Changing a minibinder against a Streptomyces anti-sigma factor antagonist

Target sequence: MDTGRRRPGRKREDDVNDPHEGHARADEATPRNTRLSICPLTDRAGVEVAGEICLPTHEAWEQALERVAQRQHGAYYFELSALTFIDMAGATALAMTAQGLHGGQRFVLECPPPALRRLLELFWPDLSVIEVAAS

Starting binder sequence: SRRRRRRRIRLLIRRIWLDIIDYLLQDDAFDGEDGIKALREIFQQAFNAKNLEDLKASVRKIIKDPEIVERLLKRADEDYESMIKEIENQ

Structure prediction before any mutation:
Amino acid sequence: MDTGRRRPGRKREDDVNDPHEGHARADEATPRNTRLSICPLTDRAGVEVAGEICLPTHEAWEQALERVAQRQHGAYYFELSALTFIDMAGATALAMTAQGLHGGQRFVLECPPPALRRLLELFWPDLSVIEVAAS
Amino acid sequence: SRRRRRRRIRLLIRRIWLDIIDYLLQDDAFDGEDGIKALREIFQQAFNAKNLEDLKASVRKIIKDPEIVERLLKRADEDYESMIKEIENQ
């Protein structure tokens, strides 16, 4: 059982733009034994990220980021509407990967959770290679 | 190698700092301007820390509340003991 006391309850971030907002707890679904799902987008260079980025899933997250940094050109999209939690280490991995991008490369975040936006504003306010998509 | 071990220890110290930031973000005392300033100072130290003693000295310097300092130092010791065993087993 996960005993980590991660930040429970994201500060009343009401569901403002989450089209897949599962109000129901996924605990009624058949267990998939997957805490983090990262799947390629079909219409642009990028990934859809669902679930939690936390200690048990950091390795999977970091491996996905390493692949992007090695082969990506231009904009790379992260669709994050199903990302329900991200800790400081997860945000740092994203930001440090972005800091290592070559000229002309950038990350575009779609529907980032408010916690991620806050961490980026607090600790990487000038990291312009990370863009939050307007929508 | 000795260079690889030093790099892995620095990464371990960084992870401890980042965990400390997550811990402090749950505390309302760090929602205000002074708290945010302290969090940013701790974050900057995460990228410069070389060892556990640097981390502890920085915590004592940056955090004013002695009860919080005590909890952070205990947390850091426990994290370090746990994580260093993994490095030594490789």

All structures and effects on binding described here are a model's plausible estimates, not measurements.

1. The first step changes the binder's R to E at position 14 and L to Q at position 25, both in helix 1. R14 grazes target M96, and L25 grazes target L119 and L122. Predicted affinity decreases sharply. E14 has no steady contact, while Q25 hydrogen-bonds to target R118 and rests on L119. Polar contacts appear elsewhere too, so the contacts do not explain the drop.

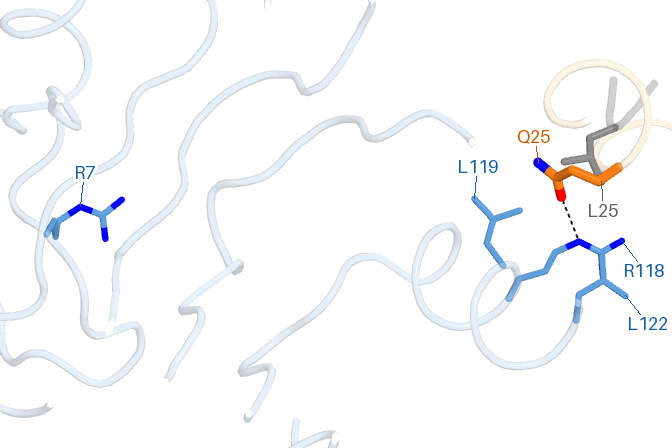
L to Q at position 25, old side chain gray and new orange, with target R118, L119 and L122 in blue. Only one of the repeated predictions is pictured each time, with dashes for its possible hydrogen bonds; the description keeps to bonds found in a majority of the models.

2. The binder takes L to K at position 11, R to L at 15, I to H at 36 and F to H at 43. L11 has no steady contact, R15 forms a salt bridge with target E62, I36 rests on target L122, and F43 meets target M88, F123 and W124. This variant is predicted to bind more tightly and becomes the best design so far. In a shifted pose, K11 takes over the bridge, L15 brushes target L55, H58 and A89, and both histidines keep their predecessors' partners. Binder D31 also pairs with target R118. The added charge pair may help, but no substitution can be credited alone.

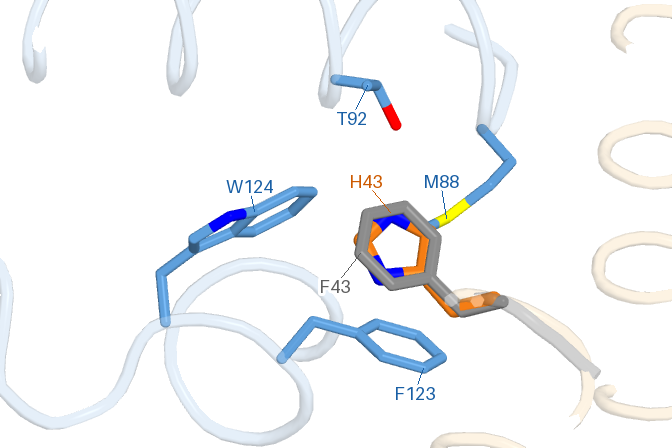
F to H at position 43 near target M88, F123 and W124, with the old binder laid onto the new pose.

3. Next come L to Q at position 39, R to S at 40, S to N at 82 and E to M at 86. In helix 2, binder L39 and R40 lie against target F123, and R40 hydrogen-bonds to the backbone of target L122. The other two, in helix 4, lack steady contacts. Predicted affinity is far lower, and the model cannot place the binder reliably. Polar side chains beside the greasy F123 ring are a plausible cause.

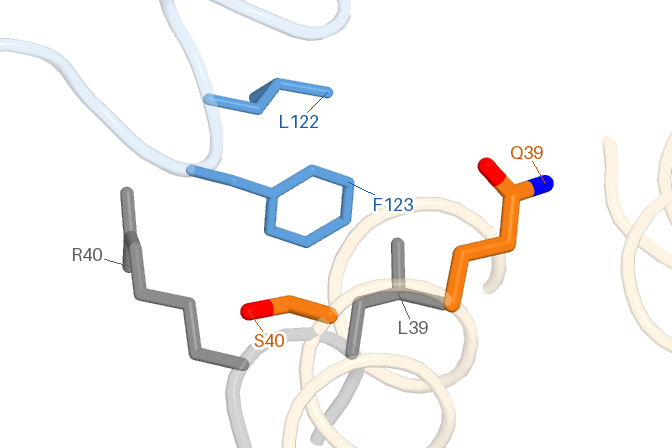
L to Q at position 39 and R to S at 40, with target L122 and F123.

4. This step makes D to E at position 22, L to I at 25, R to N at 40 and H to Y at 43. Binder D22 lies against target D87 and M88 and hydrogen-bonds to the M88 backbone, while L25 makes a backbone hydrogen bond with target R118. Binder R40 and H43 cover the target's L122 to W124 stretch. The substitutions are predicted to destabilize the complex greatly. No dependable pose emerges, so the cause stays open.

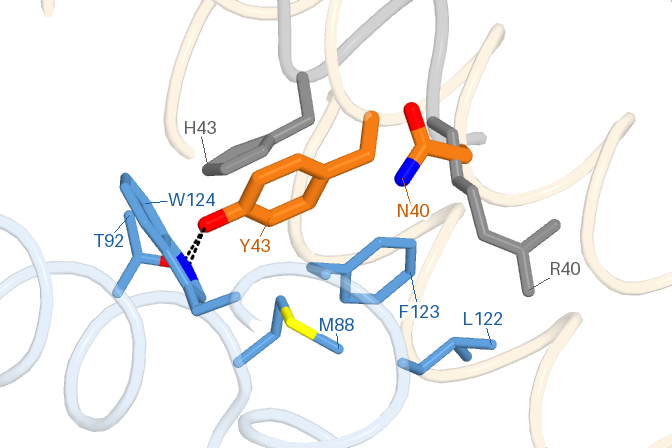
H to Y at position 43 and R to N at 40, with target M88, L122, F123 and W124.

5. L to Q at position 39 returns, now with E to K at 86. Of these binder residues, only L39 has a steady partner, target F123. The variant is predicted to bind much more weakly, again without a trustworthy pose. Both variants carrying Q39 behave this way, suggesting that an amide is a poor neighbor for that ring.

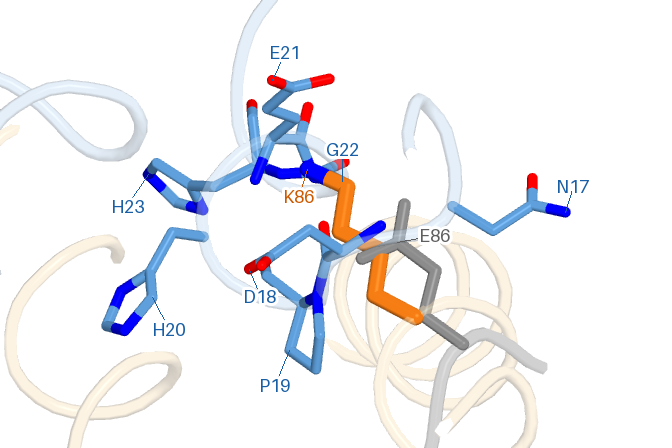
E to K at position 86 with target N17 to H23, the variant laid onto the earlier design's pose.

6. The substitutions are I to M at position 21 and F to M at 47. Binder I21 contacts target M88 and F123, and F47 spans target T92 and M96. Predicted affinity falls steeply. The pose moves, M21 keeps both partners, and M47 retains only M96. Flexible methionines may fit this surface less snugly than a branched chain and a flat ring.

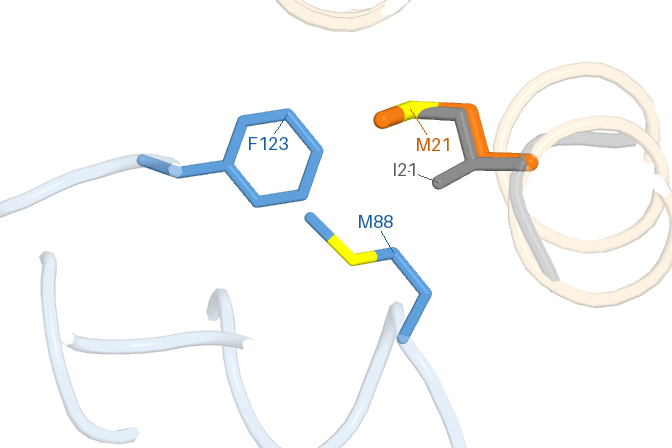
I to M at position 21, with target M88 and F123.

7. Here the binder receives L to F at position 15 and L to A at 25. L15 lightly touches target L55, H58 and A89, and L25 has its backbone bond with target R118. By the score, the result is far inferior. F15 presses more fully on the same partners, but the pose shifts and A25 merely skims target L122. Lost support at 25 or excess bulk at 15 could be responsible.

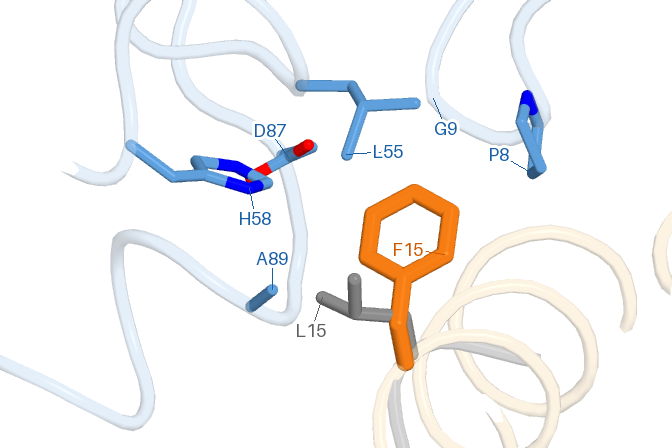
L to F at position 15 near target L55, H58 and A89, with the old binder laid onto the new pose.

8. L to H at position 18 accompanies H to G at 43. Binder L18 sits on target M88 and A89, and H43 on target M88, F123 and W124. Predicted affinity is much lower. In an altered pose, H18 also reaches target T92, while G43 hardly meets F123. Glycine probably leaves a gap and may loosen the helix.

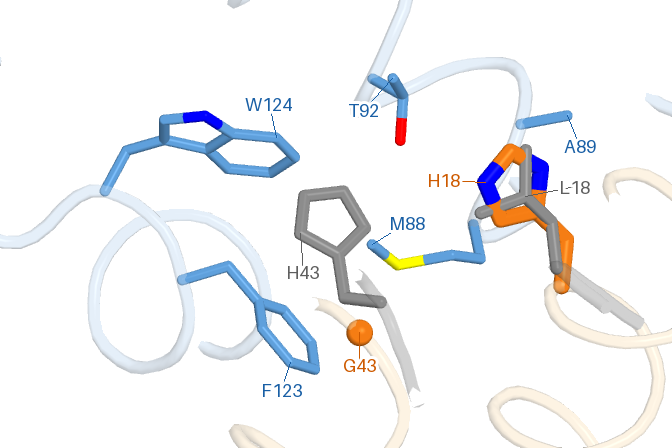
L to H at position 18 and H to G at 43, with target M88, A89, F123 and W124.

9. This step makes K to E at position 85 and E to M at 86, helix 4 residues with no steady target contact. Predicted affinity is essentially unchanged, and the step 2 design stays in place. The pose shifts, but neither new residue engages the target. This tolerance makes M86 an unlikely cause of the loss in step 3.

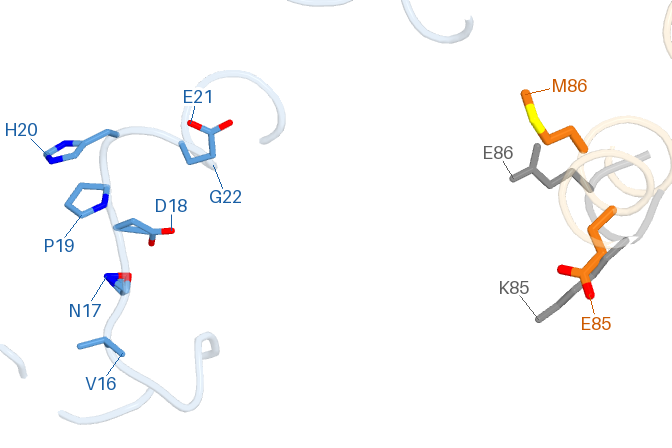
K to E at position 85 and E to M at 86, with target V16 to G22.

10. The binder takes D to F at position 19, D to E at 22, L to W at 25 and F to T at 47. D19 has no steady partner, D22 and L25 hydrogen-bond with target M88 and R118 respectively, and F47 covers target T92 and M96. The variant is predicted to bind far more weakly and has no reliable pose. Disturbing several contacts at once may simply be too much.

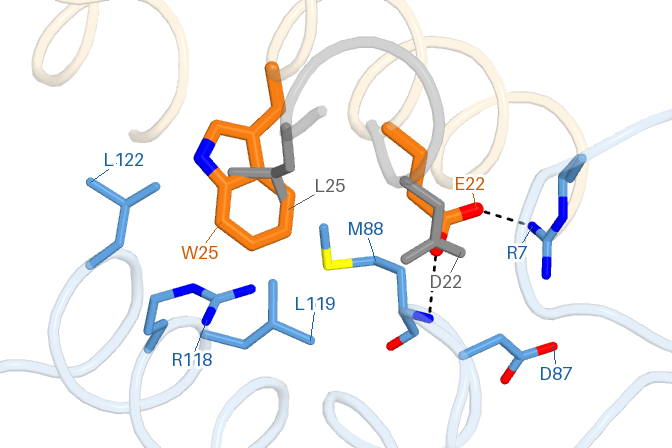
D to E at position 22 and L to W at 25, with target D87, M88, R118 and L122.

11. Now come I to V at position 21, H to N at 36, R to F at 40 and D to Y at 79. Binder I21 meets target M88 and F123, H36 and R40 engage target L122, R40 also meets F123, and D79 has no steady contact. Predicted affinity decreases. V21 and N36 keep their partners, and Y79 brushes target L55, but F40 makes only glancing contacts and cannot supply arginine's side-chain hydrogen bonding. The shifted binder also loses D31's salt bridge and part of H43's packing, which may contribute.

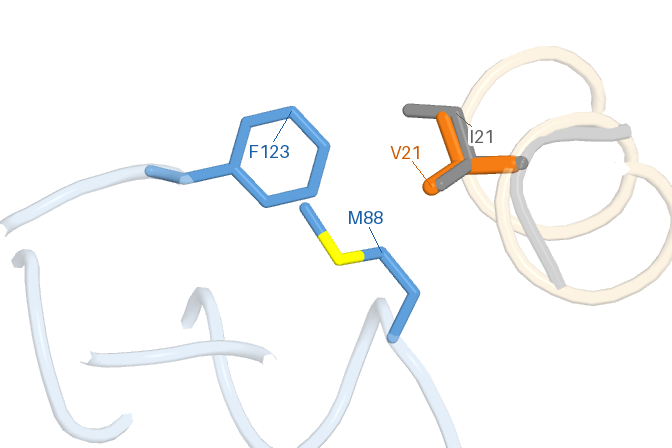
I to V at position 21, with target M88 and F123.

12. L to E at position 18 is paired with R to N at 40. Binder L18 rests on target M88 and A89, while R40 bonds to the target's L122 backbone and leans on F123. The pair is predicted to destabilize the complex. Both new residues retain those contacts in a shifted pose. The cost may come from placing a charge against nonpolar M88 and A89.

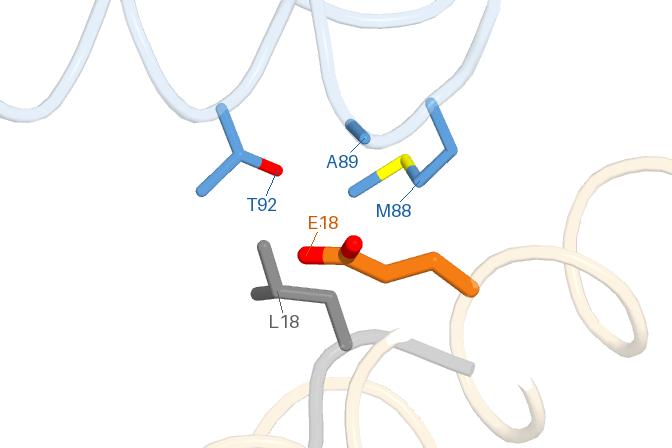
L to E at position 18, with target M88, A89 and T92.

13. This step makes L to F at position 25 and F to L at 47. Binder L25 has its backbone bond with target R118, and F47 lies across target T92 and M96. Predicted affinity drops greatly. F25 spreads over target R118, L119 and L122, but the pose moves, L47 has no steady contact, and binder D31 loses its salt bridge. The new packing apparently cannot repay those losses.

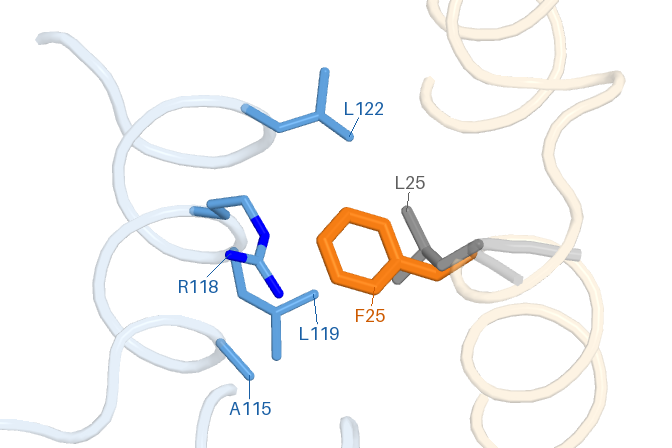
L to F at position 25, with target R118, L119 and L122.

14. The substitutions are D to E at position 34, L to A at 39, K to S at 64 and N to A at 89. Among these binder residues, only L39 steadily touches the target, at F123. The variant is much inferior by the score. A39 still meets F123 in a shifted pose, and the others remain uninvolved. Together with the glutamine variants, this suggests that position 39 needs both size and hydrophobicity.

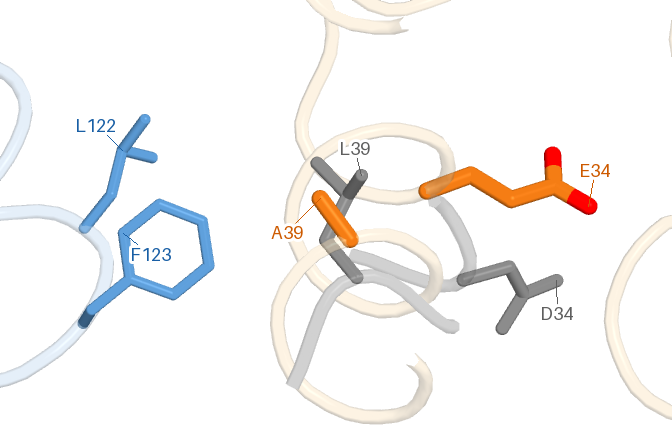
L to A at position 39 and D to E at 34, with target L122 and F123.

15. The binder receives L to A at position 18 and D to E at 28. L18 contacts target M88 and A89, while D28, in a loop, has no steady partner. Predicted affinity increases, making this the best design so far. A18 keeps both contacts and E28 gains none. As the pose shifts, binder W17 settles on target M88 and T92, and binder R40 adds packing against target L122. A small, uncharged residue at 18 may let the helix seat better than leucine, histidine or glutamate does, although E28 could contribute.

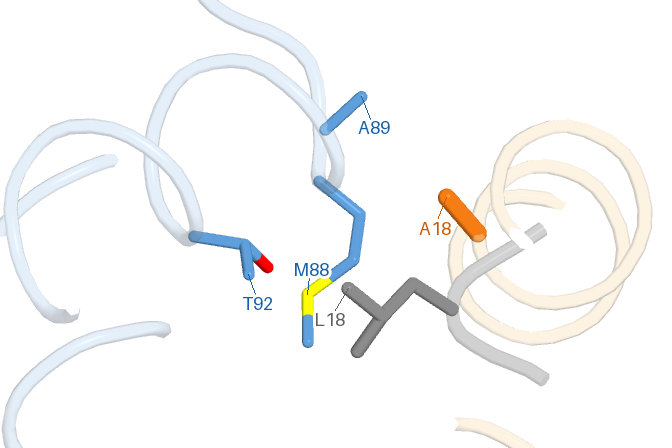
L to A at position 18, with target M88, A89 and T92.

16. This step makes R to E at position 40, H to R at 43, F to I at 47 and Q to N at 90. Binder R40 engages target L122 and F123, H43 meets target F123 and W124, F47 covers target T92 and M96, and Q90 has no steady contact. The variant is predicted to bind much more weakly. E40 loses the hydrogen bond, R43 trades W124 for target M88, and I47 and N90 lack steady partners. Binder W17 also loses its contacts as the pose moves, so the damage is probably shared.

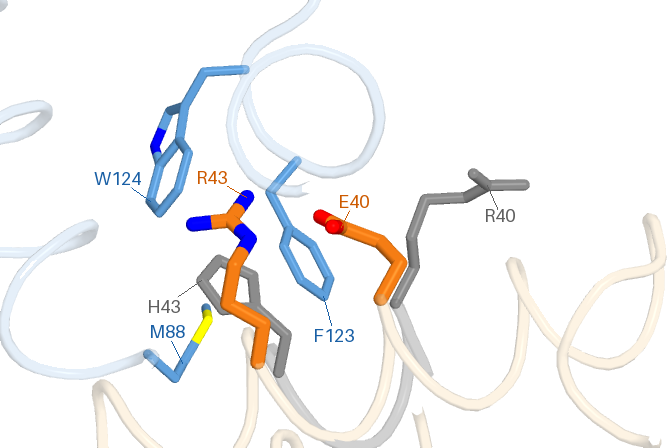
H to R at position 43 and R to E at 40 near target M88, F123 and W124, with the old binder laid onto the new pose.

The best design overall comes from step 15 and also carries the substitutions of step 2. Its predicted affinity is higher than the starting binder's, and its interface is modelled with confidence.

Final binder sequence: SRRRRRRRIRKLIRLIWADIIDYLLQDEAFDGEDGHKALREIHQQAFNAKNLEDLKASVRKIIKDPEIVERLLKRADEDYESMIKEIENQ

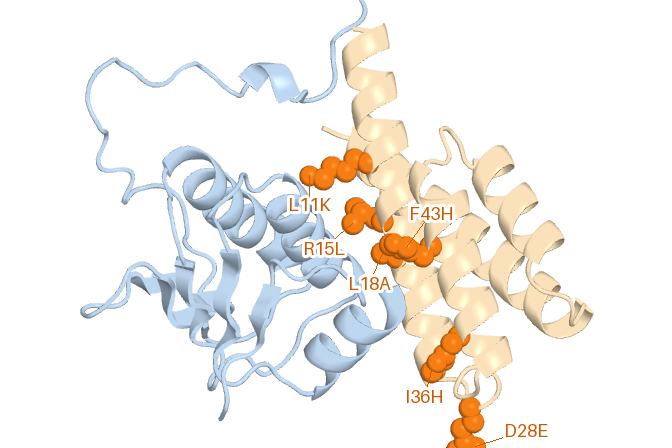
The final complex, target pale blue and binder pale orange, with side chains that differ from the start as orange spheres.

The predictions favor covering the target's hydrophobic surface at M88, M96, L122, F123 and W124 with binder helices 1 and 2. They favor a large aliphatic side chain at binder position 39, phenylalanine at 47, isoleucine at 21, and a small alanine at 18 beside the packed W17. Histidines suit 36 and 43. Around this core, they favor binder K11 and D31 pairing with target E62 and R118, and binder D22 and R40 hydrogen-bonding to the target's backbone, even though D22 sits near the like-charged target D87.

Since substitutions always come in groups, these preferences are inferences. The predictions argue against a polar or tiny residue at binder position 39, a charge at 18, glycine at 43, and replacing F47 or L25, where every variant tried scores far lower.